The target was a bacterial DUF397 domain-containing protein.

Target sequence: MKYDERACKFNMDTGCVELALQDGRKISIDCTGVEDALDVTMAQRSELDYLIYNDPLGYADLILNGDPEEYLKNAAGSHELED

Starting nanobody, numbered sequentially along the chain: EVQLVESGGGLVQPGGSLRLSCAASGFTSRMSATGWFRQAPGQEREFVAAISEVITIPDYSDSAEGRFTISRDNAKNTVYLQMNSLKPEDTGVYFCARSEKPLSNGGYDVWGQGTQVTVSS

The predicted pose of the binder on its target:
């Protein structure tokens, strides 16, 4: 998936990360919808909010191309992996 | 597990319309995408359209843009493909499929059995 890095932003009015693809299509990611769909913990929500506000392109890449559940396990100190 | 059942196919004249339905049963992730694909005899399965709960703008192939509309009814766990201005080249078996990613470039894991669409003069 190719997108214009300069056209990616968080829109506080809609709660969406908005980005443009290289082919001219616009994508809008419902950030609250993502957090609800992943059933995140409070720590995981804070990690996603950090990305949304500080690195919206990295957030979009994670959601569209990456594995957000795996990311959040590692970023949240991997508490789910303790035995 | 997820099961997908397509319906709404049939025989239609060029310029006509059909509405396909993809009903999902079982567990479905809200991070998933539902796509429509089609396959004409002797050809490879090709992408038509996709929609996701977390992506607010649906994705269409060039051949579908402007003529087809994909939509979702979350209460019925059903995705629709409204096909207008149908042409003979739209003839094929239409499959719905589900991906674990909200925008997928062909990583669909679950497939329906397909519904036949025939556009004939």
């Amino acid at each position: 998936m190719k997108y214009d890095e300069r056209a990616c932003k968080f829109n506080m009015d809609t709660g969406c990360v908005e980005l443009a693809l290289q082919d001219g299509r616009k994508i809008s990611i419902d950030c609250t919808g993502v957090e609800d769909a992943l059933d995140v913990t409070m720590a995981q929500r804070s990690e996603l909010d950090y990305l949304i506000y500080n690195d919206p392109l990295g957030y979009a890449d994670l959601i569209l191309n990456g594995d957000p559940e795996e990311y959040l396990k590692n970023a949240a100190g991997s508490h789910e992996l303790e035995d | 597990e997820v099961q997908l059942v397509e319906s709404g196919g049939g025989l239609v004249q060029p310029g006509g319309s059909l509405r396909l339905s993809c009903a999902a049963s079982g567990f479905t992730s809200r991070m998933s995408a539902t796509g429509w694909f089609r396959q004409a005899p002797g050809q490879e399965r090709e992408f038509v359209a996709a929609i996701s709960e977390v992506i607010t703008i649906p994705d269409y192939s060039d051949s579908a843009e402007g003529r087809f509309t994909i939509s979702r009814d979350n209460a019925k766990n059903t995705v629709y493909l409204q096909m207008n201005s149908l042409k003979p080249e739209d003839t094929g078996v239409y499959f719905c499929a589900r991906s674990e990613k909200p925008l997928s470039n062909g990583g669909y894991d679950v497939w329906g059995q397909g519904t036949q669409v025939t556009v004939s003069s």

All structures and binding effects described here were predicted, and none came from measurements.

The first step, p.Ile57Ser in the binder's CDR2, gave a predicted interface likely better than that of the starting design. Isoleucine had rested against target Lys26, whereas serine found no lasting partner, so the local contacts did not explain the gain. Elsewhere, binder Arg30 and Lys101 gained hydrogen bonds to the backbone of target Asp36 and Asn65, respectively, which may have helped. The replacement was carried forward.

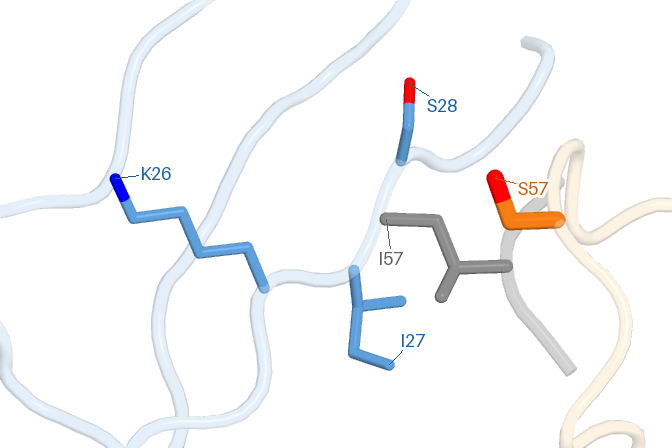
The p.Ile57Ser site with target Lys26, Ile27 and Ser28, showing the old side chain in gray, the new one in orange and target residues in blue. Only one of the repeated predictions is pictured each time, with dashes for its possible hydrogen bonds; the text follows the consensus of the predictions, so the two can differ.

Bearing p.Arg30Phe + p.Ile55Gln, the binder was predicted to bind far less strongly than the best design so far, and it could not be placed reliably on the target. Arg30, in CDR1, had bonded to the backbone of target Asp36, and Ile55 had lain against target Ile27. A phenylalanine side chain cannot donate that hydrogen bond, and glutamine brings a polar amide to a hydrophobic contact, so either could have been responsible.

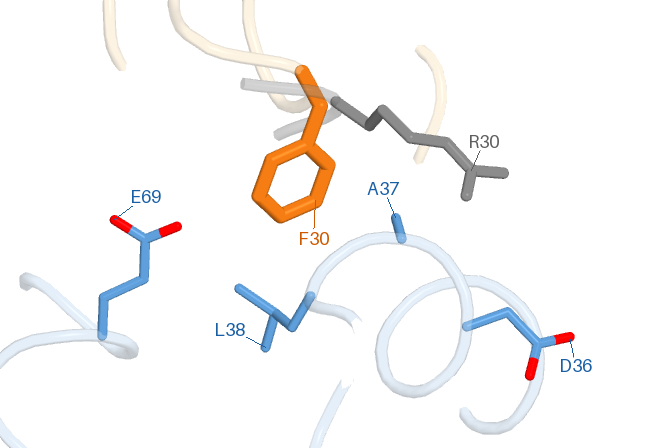
The p.Arg30Phe replacement beside target Asp36, Ala37 and Leu38.

Computed affinity following p.Leu103Phe + p.Asn105Arg, both in CDR3, turned out higher. Phe103 kept leucine's contacts with target Met1 and Ile27, gave up Leu64 and reached Leu21 and Arg25, as a broad ring might on a largely hydrophobic patch. Asn105 had touched target Met1, while Arg105 lay against target Arg25 despite their shared positive charge. This step alone could not divide the credit, and both replacements joined the best design so far.

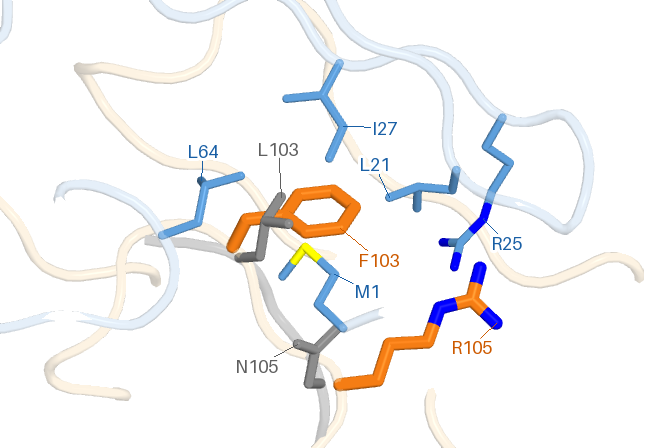
The p.Leu103Phe + p.Asn105Arg replacements among target Met1, Leu21, Arg25, Ile27 and Leu64.

For the p.Arg30Phe + p.Thr56Leu variant, modelled binding was far worse. Phe30 stayed against target Ala37 but lost the hydrogen bond to Asp36. Leu56 preserved the main-chain pairing with target Ser28 and reached Cys16, yet without threonine's hydroxyl it made none of the other hydrogen bonds to Ser28. Binder Lys101 also let go of target Gly66. The added packing apparently did not repay these polar losses.

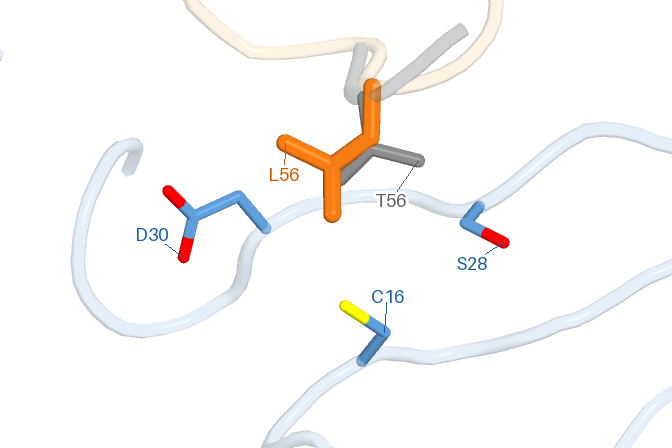
The p.Thr56Leu replacement with target Cys16, Ser28 and Asp30.

The predicted interface for p.Met31Leu + p.Lys101Arg + p.Arg105Ser was likely far worse than that of the best design so far. Flexible Met31 had spanned Val34, Ala37 and Leu38 on a target helix, and branched leucine missed Val34. Arg101 bonded to the backbone of target Asn65, where lysine had used Gly66. Ser105 left target Arg25 and only grazed Met1. Lost packing at binder positions 31 and 105 was a plausible cause.

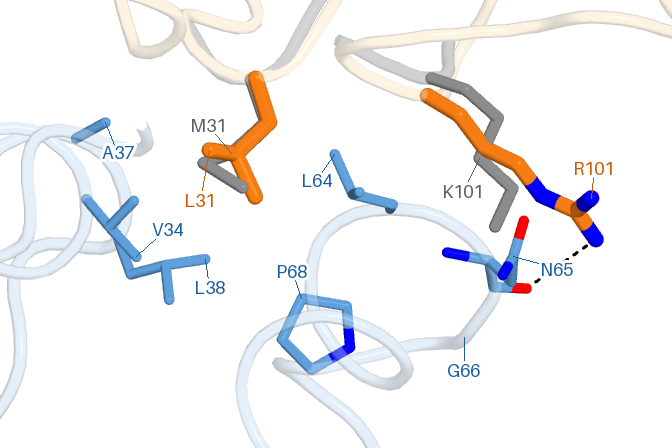
The p.Met31Leu + p.Lys101Arg replacements with target Val34, Ala37, Leu38, Asn65 and Gly66.

With p.Arg30Ser + p.Pro102Met, the binder was expected to hold the target far less strongly. No dependable arrangement of the complex emerged, leaving only the old contacts to reason from. Serine was probably too short to make arginine's bond to target Asp36. Pro102 had only brushed target Ile63, but proline restricts the backbone, and removing it may have loosened CDR3.

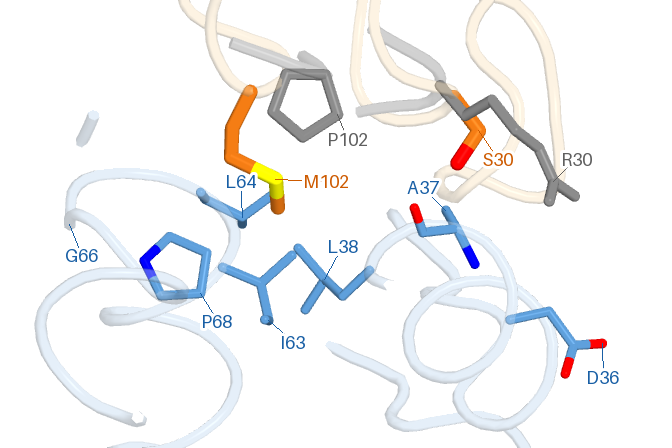
The p.Arg30Ser + p.Pro102Met variant laid onto the earlier design's pose, near target Asp36, Ala37, Ile63 and Leu64.

Predicted affinity after p.Asp59Asn + p.Phe103Tyr came out lower. Binder Asp59 had formed a salt bridge with target Arg25, and asparagine, similar in shape but neutral, scarcely met that residue. Tyr103 held target Met1 and Ile27 but exchanged Leu21 and Arg25 for Leu64, perhaps to accommodate its hydroxyl. Both replacements thus reduced contact with the same target arginine.

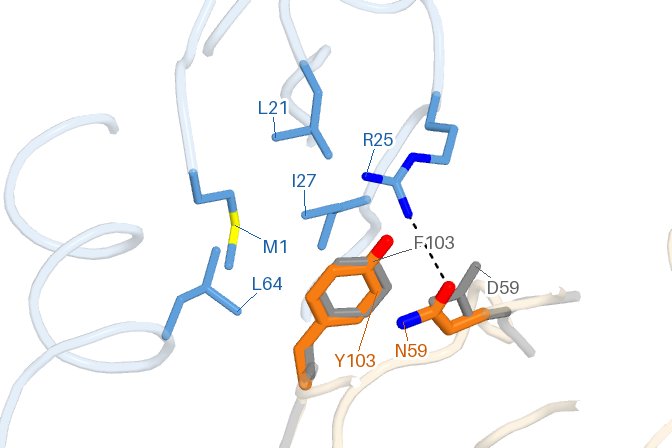
The p.Asp59Asn + p.Phe103Tyr replacements with target Met1, Leu21, Arg25, Ile27 and Leu64.

The p.Asp59Leu variant bound far worse in the prediction. Leucine lost the salt bridge to target Arg25 and made no consistent contact in its place, and a new contact between binder Phe103 and target Leu64 did not compensate. As a single replacement, this step pointed more directly to the value of a negative charge facing that arginine.

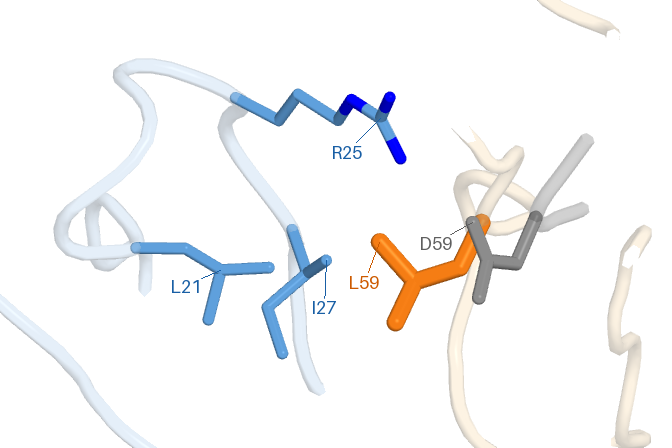
The p.Asp59Leu replacement near target Leu21, Arg25 and Ile27.

For p.Arg30Ser alone, the computed interface was likely far worse than that of the best design so far. Serine still touched target Ala37, but the hydrogen bond to the Asp36 backbone was gone. Being polar seemed insufficient here, probably because the donor had to sit at the end of a long side chain to reach the target helix.

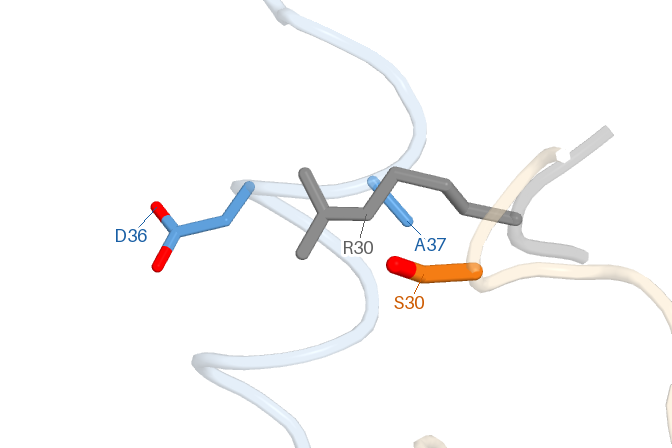
The p.Arg30Ser replacement beside target Asp36 and Ala37.

Carrying p.Arg105Ser, the binder was predicted to bind less strongly. Serine removed the close approach of two positive charges, but it also gave up the packing against target Arg25 and found nothing steady instead. Arginines can stack their flat guanidinium groups or align their aliphatic stems, so the contact may have been worth more than the repulsion cost.

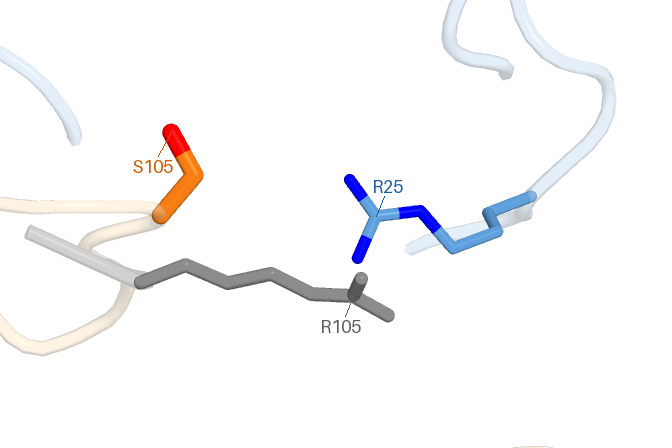
The p.Arg105Ser replacement with target Arg25.

Modelled affinity following p.Arg30Tyr + p.Ile55Gly + p.Arg105Glu turned out far lower, and the binder's position was too uncertain to read new contacts. Tyrosine replaced the arginine that had bonded to target Asp36, and glycine removed the side chain that had covered target Ile27 and Ile29. Glutamate might in principle have paired with target Arg25, but any such benefit was hidden in the combination.

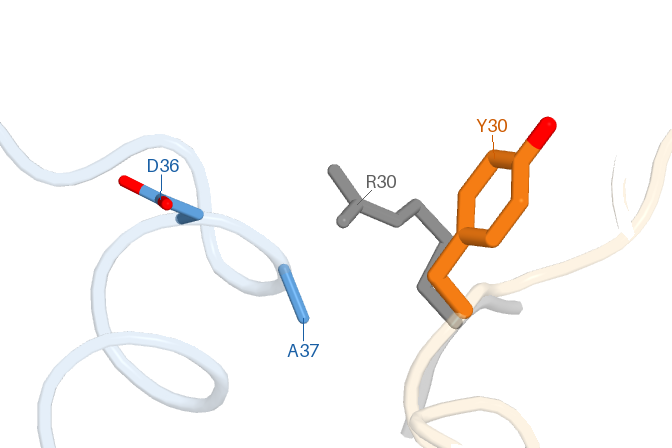
The p.Arg30Tyr replacement laid onto the earlier design's pose, beside target Asp36 and Ala37.

For the p.Arg30Gly variant, predicted binding was worse. With no side chain, this position lost the hydrogen bond to target Asp36 and kept only a faint contact with Ala37. The penalty was smaller than with serine, a difference the contacts did not explain, although both results suggested that arginine's reach mattered.

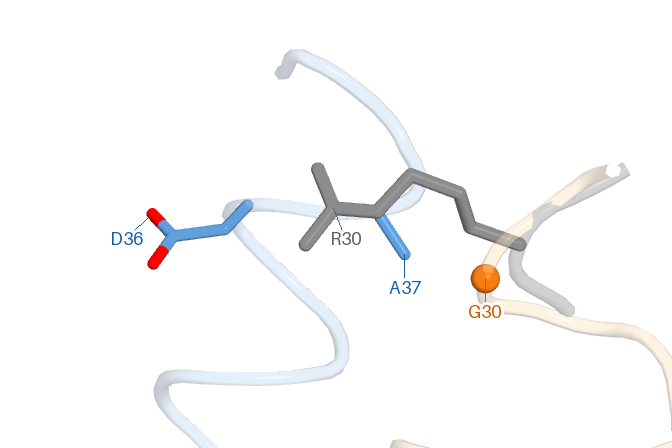
The p.Arg30Gly replacement next to target Asp36 and Ala37.

The modelled interface for p.Asp59Trp was likely worse than that of the best design so far. Tryptophan traded the salt bridge for packing against target Leu21 and Arg25. Meanwhile, that arginine gained a hydrogen bond with the backbone of binder Tyr60 and a salt bridge with binder Asp62. These substitute partners may explain why tryptophan cost less than leucine had.

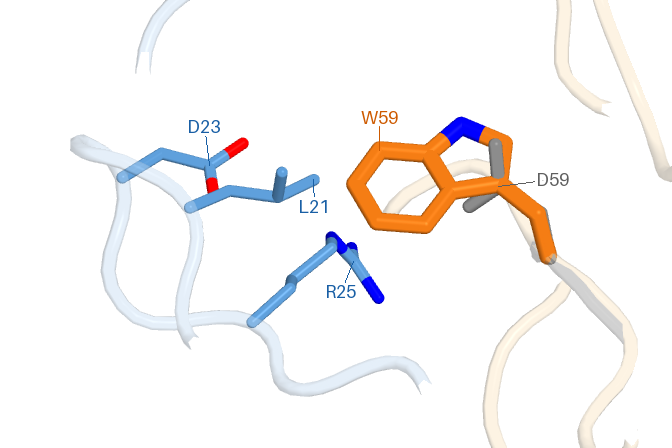
The p.Asp59Trp replacement with target Leu21, Asp23 and Arg25.

Bearing p.Lys101Asp + p.Phe103Pro, the binder was computed to bind far less strongly, with no trustworthy placement on the target. Lys101 had donated a hydrogen bond to the backbone of target Gly66, which a short, negatively charged side chain would not be expected to do. Proline removed the aromatic ring that had covered target Met1, Leu21, Arg25 and Ile27, and following Pro102 it may also have reshaped the loop.

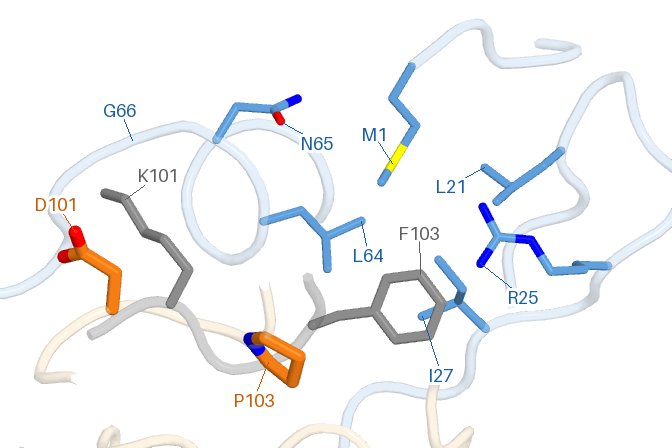
The p.Lys101Asp + p.Phe103Pro replacements with target Met1, Leu21, Arg25, Ile27 and Gly66.

Expected affinity after p.Met31Leu + p.Lys101Arg + p.Phe103Leu was far lower. Leu31 again covered only part of methionine's footprint, this time missing target Ala37, and Arg101 again bonded to target Asn65. Leu103 touched target Leu64 but lost Leu21 and Arg25, while binder Thr56 lost a hydrogen bond to target Ser28 and its contact with Asp30. Both variants containing Leu31 fared badly, although neither isolated it.

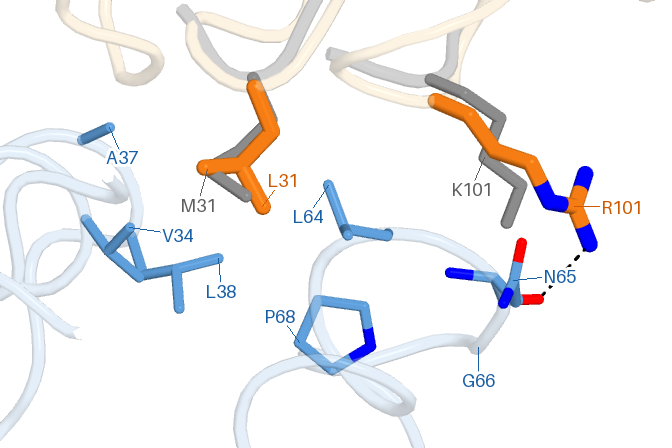
The p.Met31Leu + p.Lys101Arg replacements near target Val34, Ala37, Leu38, Asn65 and Gly66.

The p.Arg30Ser + p.Arg105Pro variant was predicted to bind far worse, and its binding geometry remained unresolved. The two binder arginines had engaged different parts of the target, Arg30 at Asp36 and Ala37, and Arg105 at Arg25. Since Ser30 alone had already caused a large drop, this step said little about the proline itself.

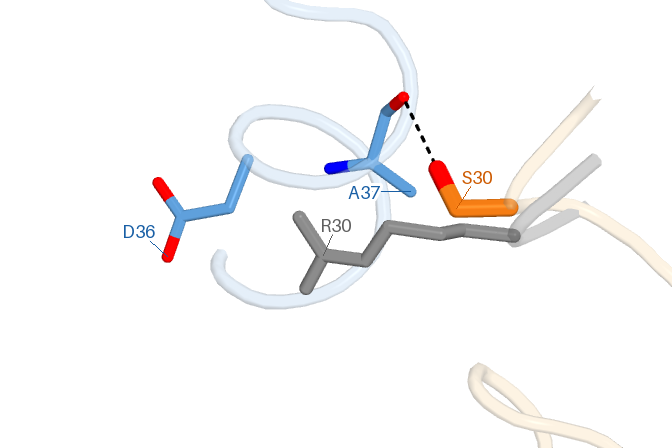
The p.Arg30Ser site with target Asp36 and Ala37.

With p.Ile55Trp, the predicted interface was likely far worse than that of the best design so far. Isoleucine had fitted against Ile27 and Ile29 on a target strand, whereas the tryptophan variant settled into no credible complex. Both side chains are hydrophobic, so size and shape were the likelier problem. The bulky indole may have pushed CDR2 away from the strand with which it paired.

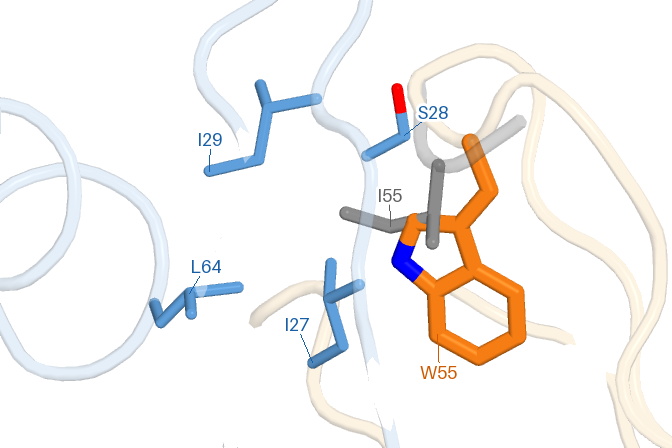
The p.Ile55Trp replacement among target Ile27, Ser28, Ile29 and Leu64.

Given p.Pro102Leu, the binder was modelled as binding less strongly. Leucine made fuller contact with target Ile63 than proline had, and binder Val54 reached target Gly33. However, binder Lys101 lost its hydrogen bond to target Gly66, and binder Thr56 lost touch with target Asp30. Proline may therefore have served mainly to hold its neighbours in position.

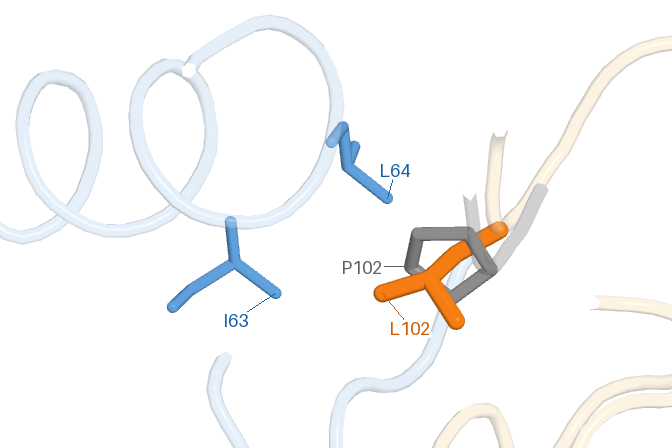
The p.Pro102Leu replacement beside target Ile63 and Leu64.

Predicted affinity following p.Thr56Val + p.Ser57Ile + p.Lys101Arg turned out higher. Valine, branched like threonine, kept the main-chain hydrogen bond and packing with target Ser28, which suggested that the hydroxyl's bonds were dispensable here. Ile57, the starting residue, lay against target Lys26 and Ser28, where serine had made no stable contact. Arg101 exchanged the backbone bond to target Gly66 for one to Asn65 and also leaned on that residue. All three were kept, but none could be credited alone, particularly as serine had earlier been preferred at position 57 and Arg101 had appeared in poorer combinations.

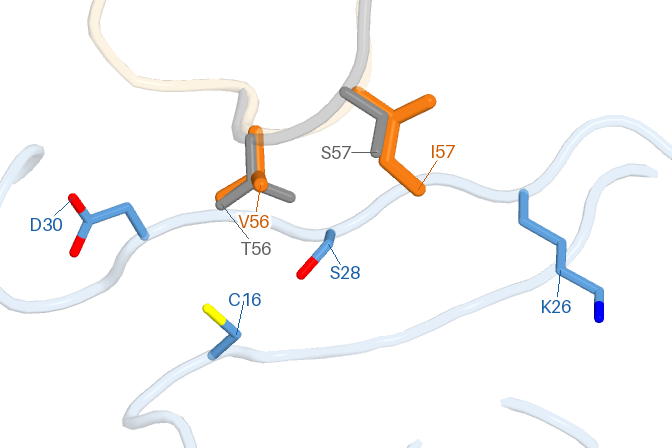
The p.Thr56Val + p.Ser57Ile replacements with target Cys16, Lys26, Ser28 and Asp30.

That variant was the best of the series, with a confidently modelled interface and predicted binding far better than that of the starting design. It differed from the start by p.Thr56Val + p.Lys101Arg + p.Leu103Phe + p.Asn105Arg.

Final sequence: EVQLVESGGGLVQPGGSLRLSCAASGFTSRMSATGWFRQAPGQEREFVAAISEVIVIPDYSDSAEGRFTISRDNAKNTVYLQMNSLKPEDTGVYFCARSERPFSRGGYDVWGQGTQVTVSS

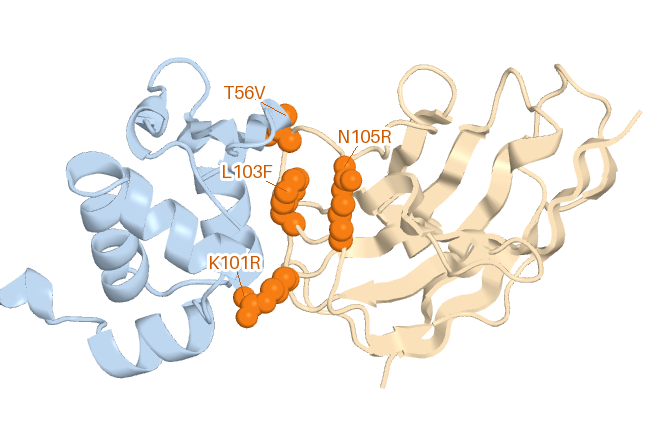
The whole final complex, with the target in pale blue, the binder in pale orange and the side chains that differ from the start as orange spheres.

Taken together, the predictions favored a binder whose CDR2 paired with the target's strand, through main-chain bonds from Val54 to target Asp30 and from Val56 to target Ser28. They favored a compact, branched residue at binder position 56, a medium-sized hydrophobe at 55 against target Ile27 and Ile29, and aspartate at 59 opposite target Arg25. Position 57 accepted serine or isoleucine, depending on its company. In CDR1 they favored Arg30, which bonded to the backbone of target Asp36 and, in the final design, also formed a salt bridge with it. Methionine at 31, across target Val34, Ala37 and Leu38, had less direct support.

In CDR3, the predictions favored a long, basic hydrogen-bond donor at 101 near target Asn65 and Gly66, proline at 102, phenylalanine at 103 over target Met1, Leu21, Arg25 and Ile27, and arginine at 105 alongside target Arg25. They weighed against shortening binder Arg30 or Arg105, removing the charge at 59, putting tryptophan at 55, and trading Pro102 for a larger hydrophobe, even when that added local packing.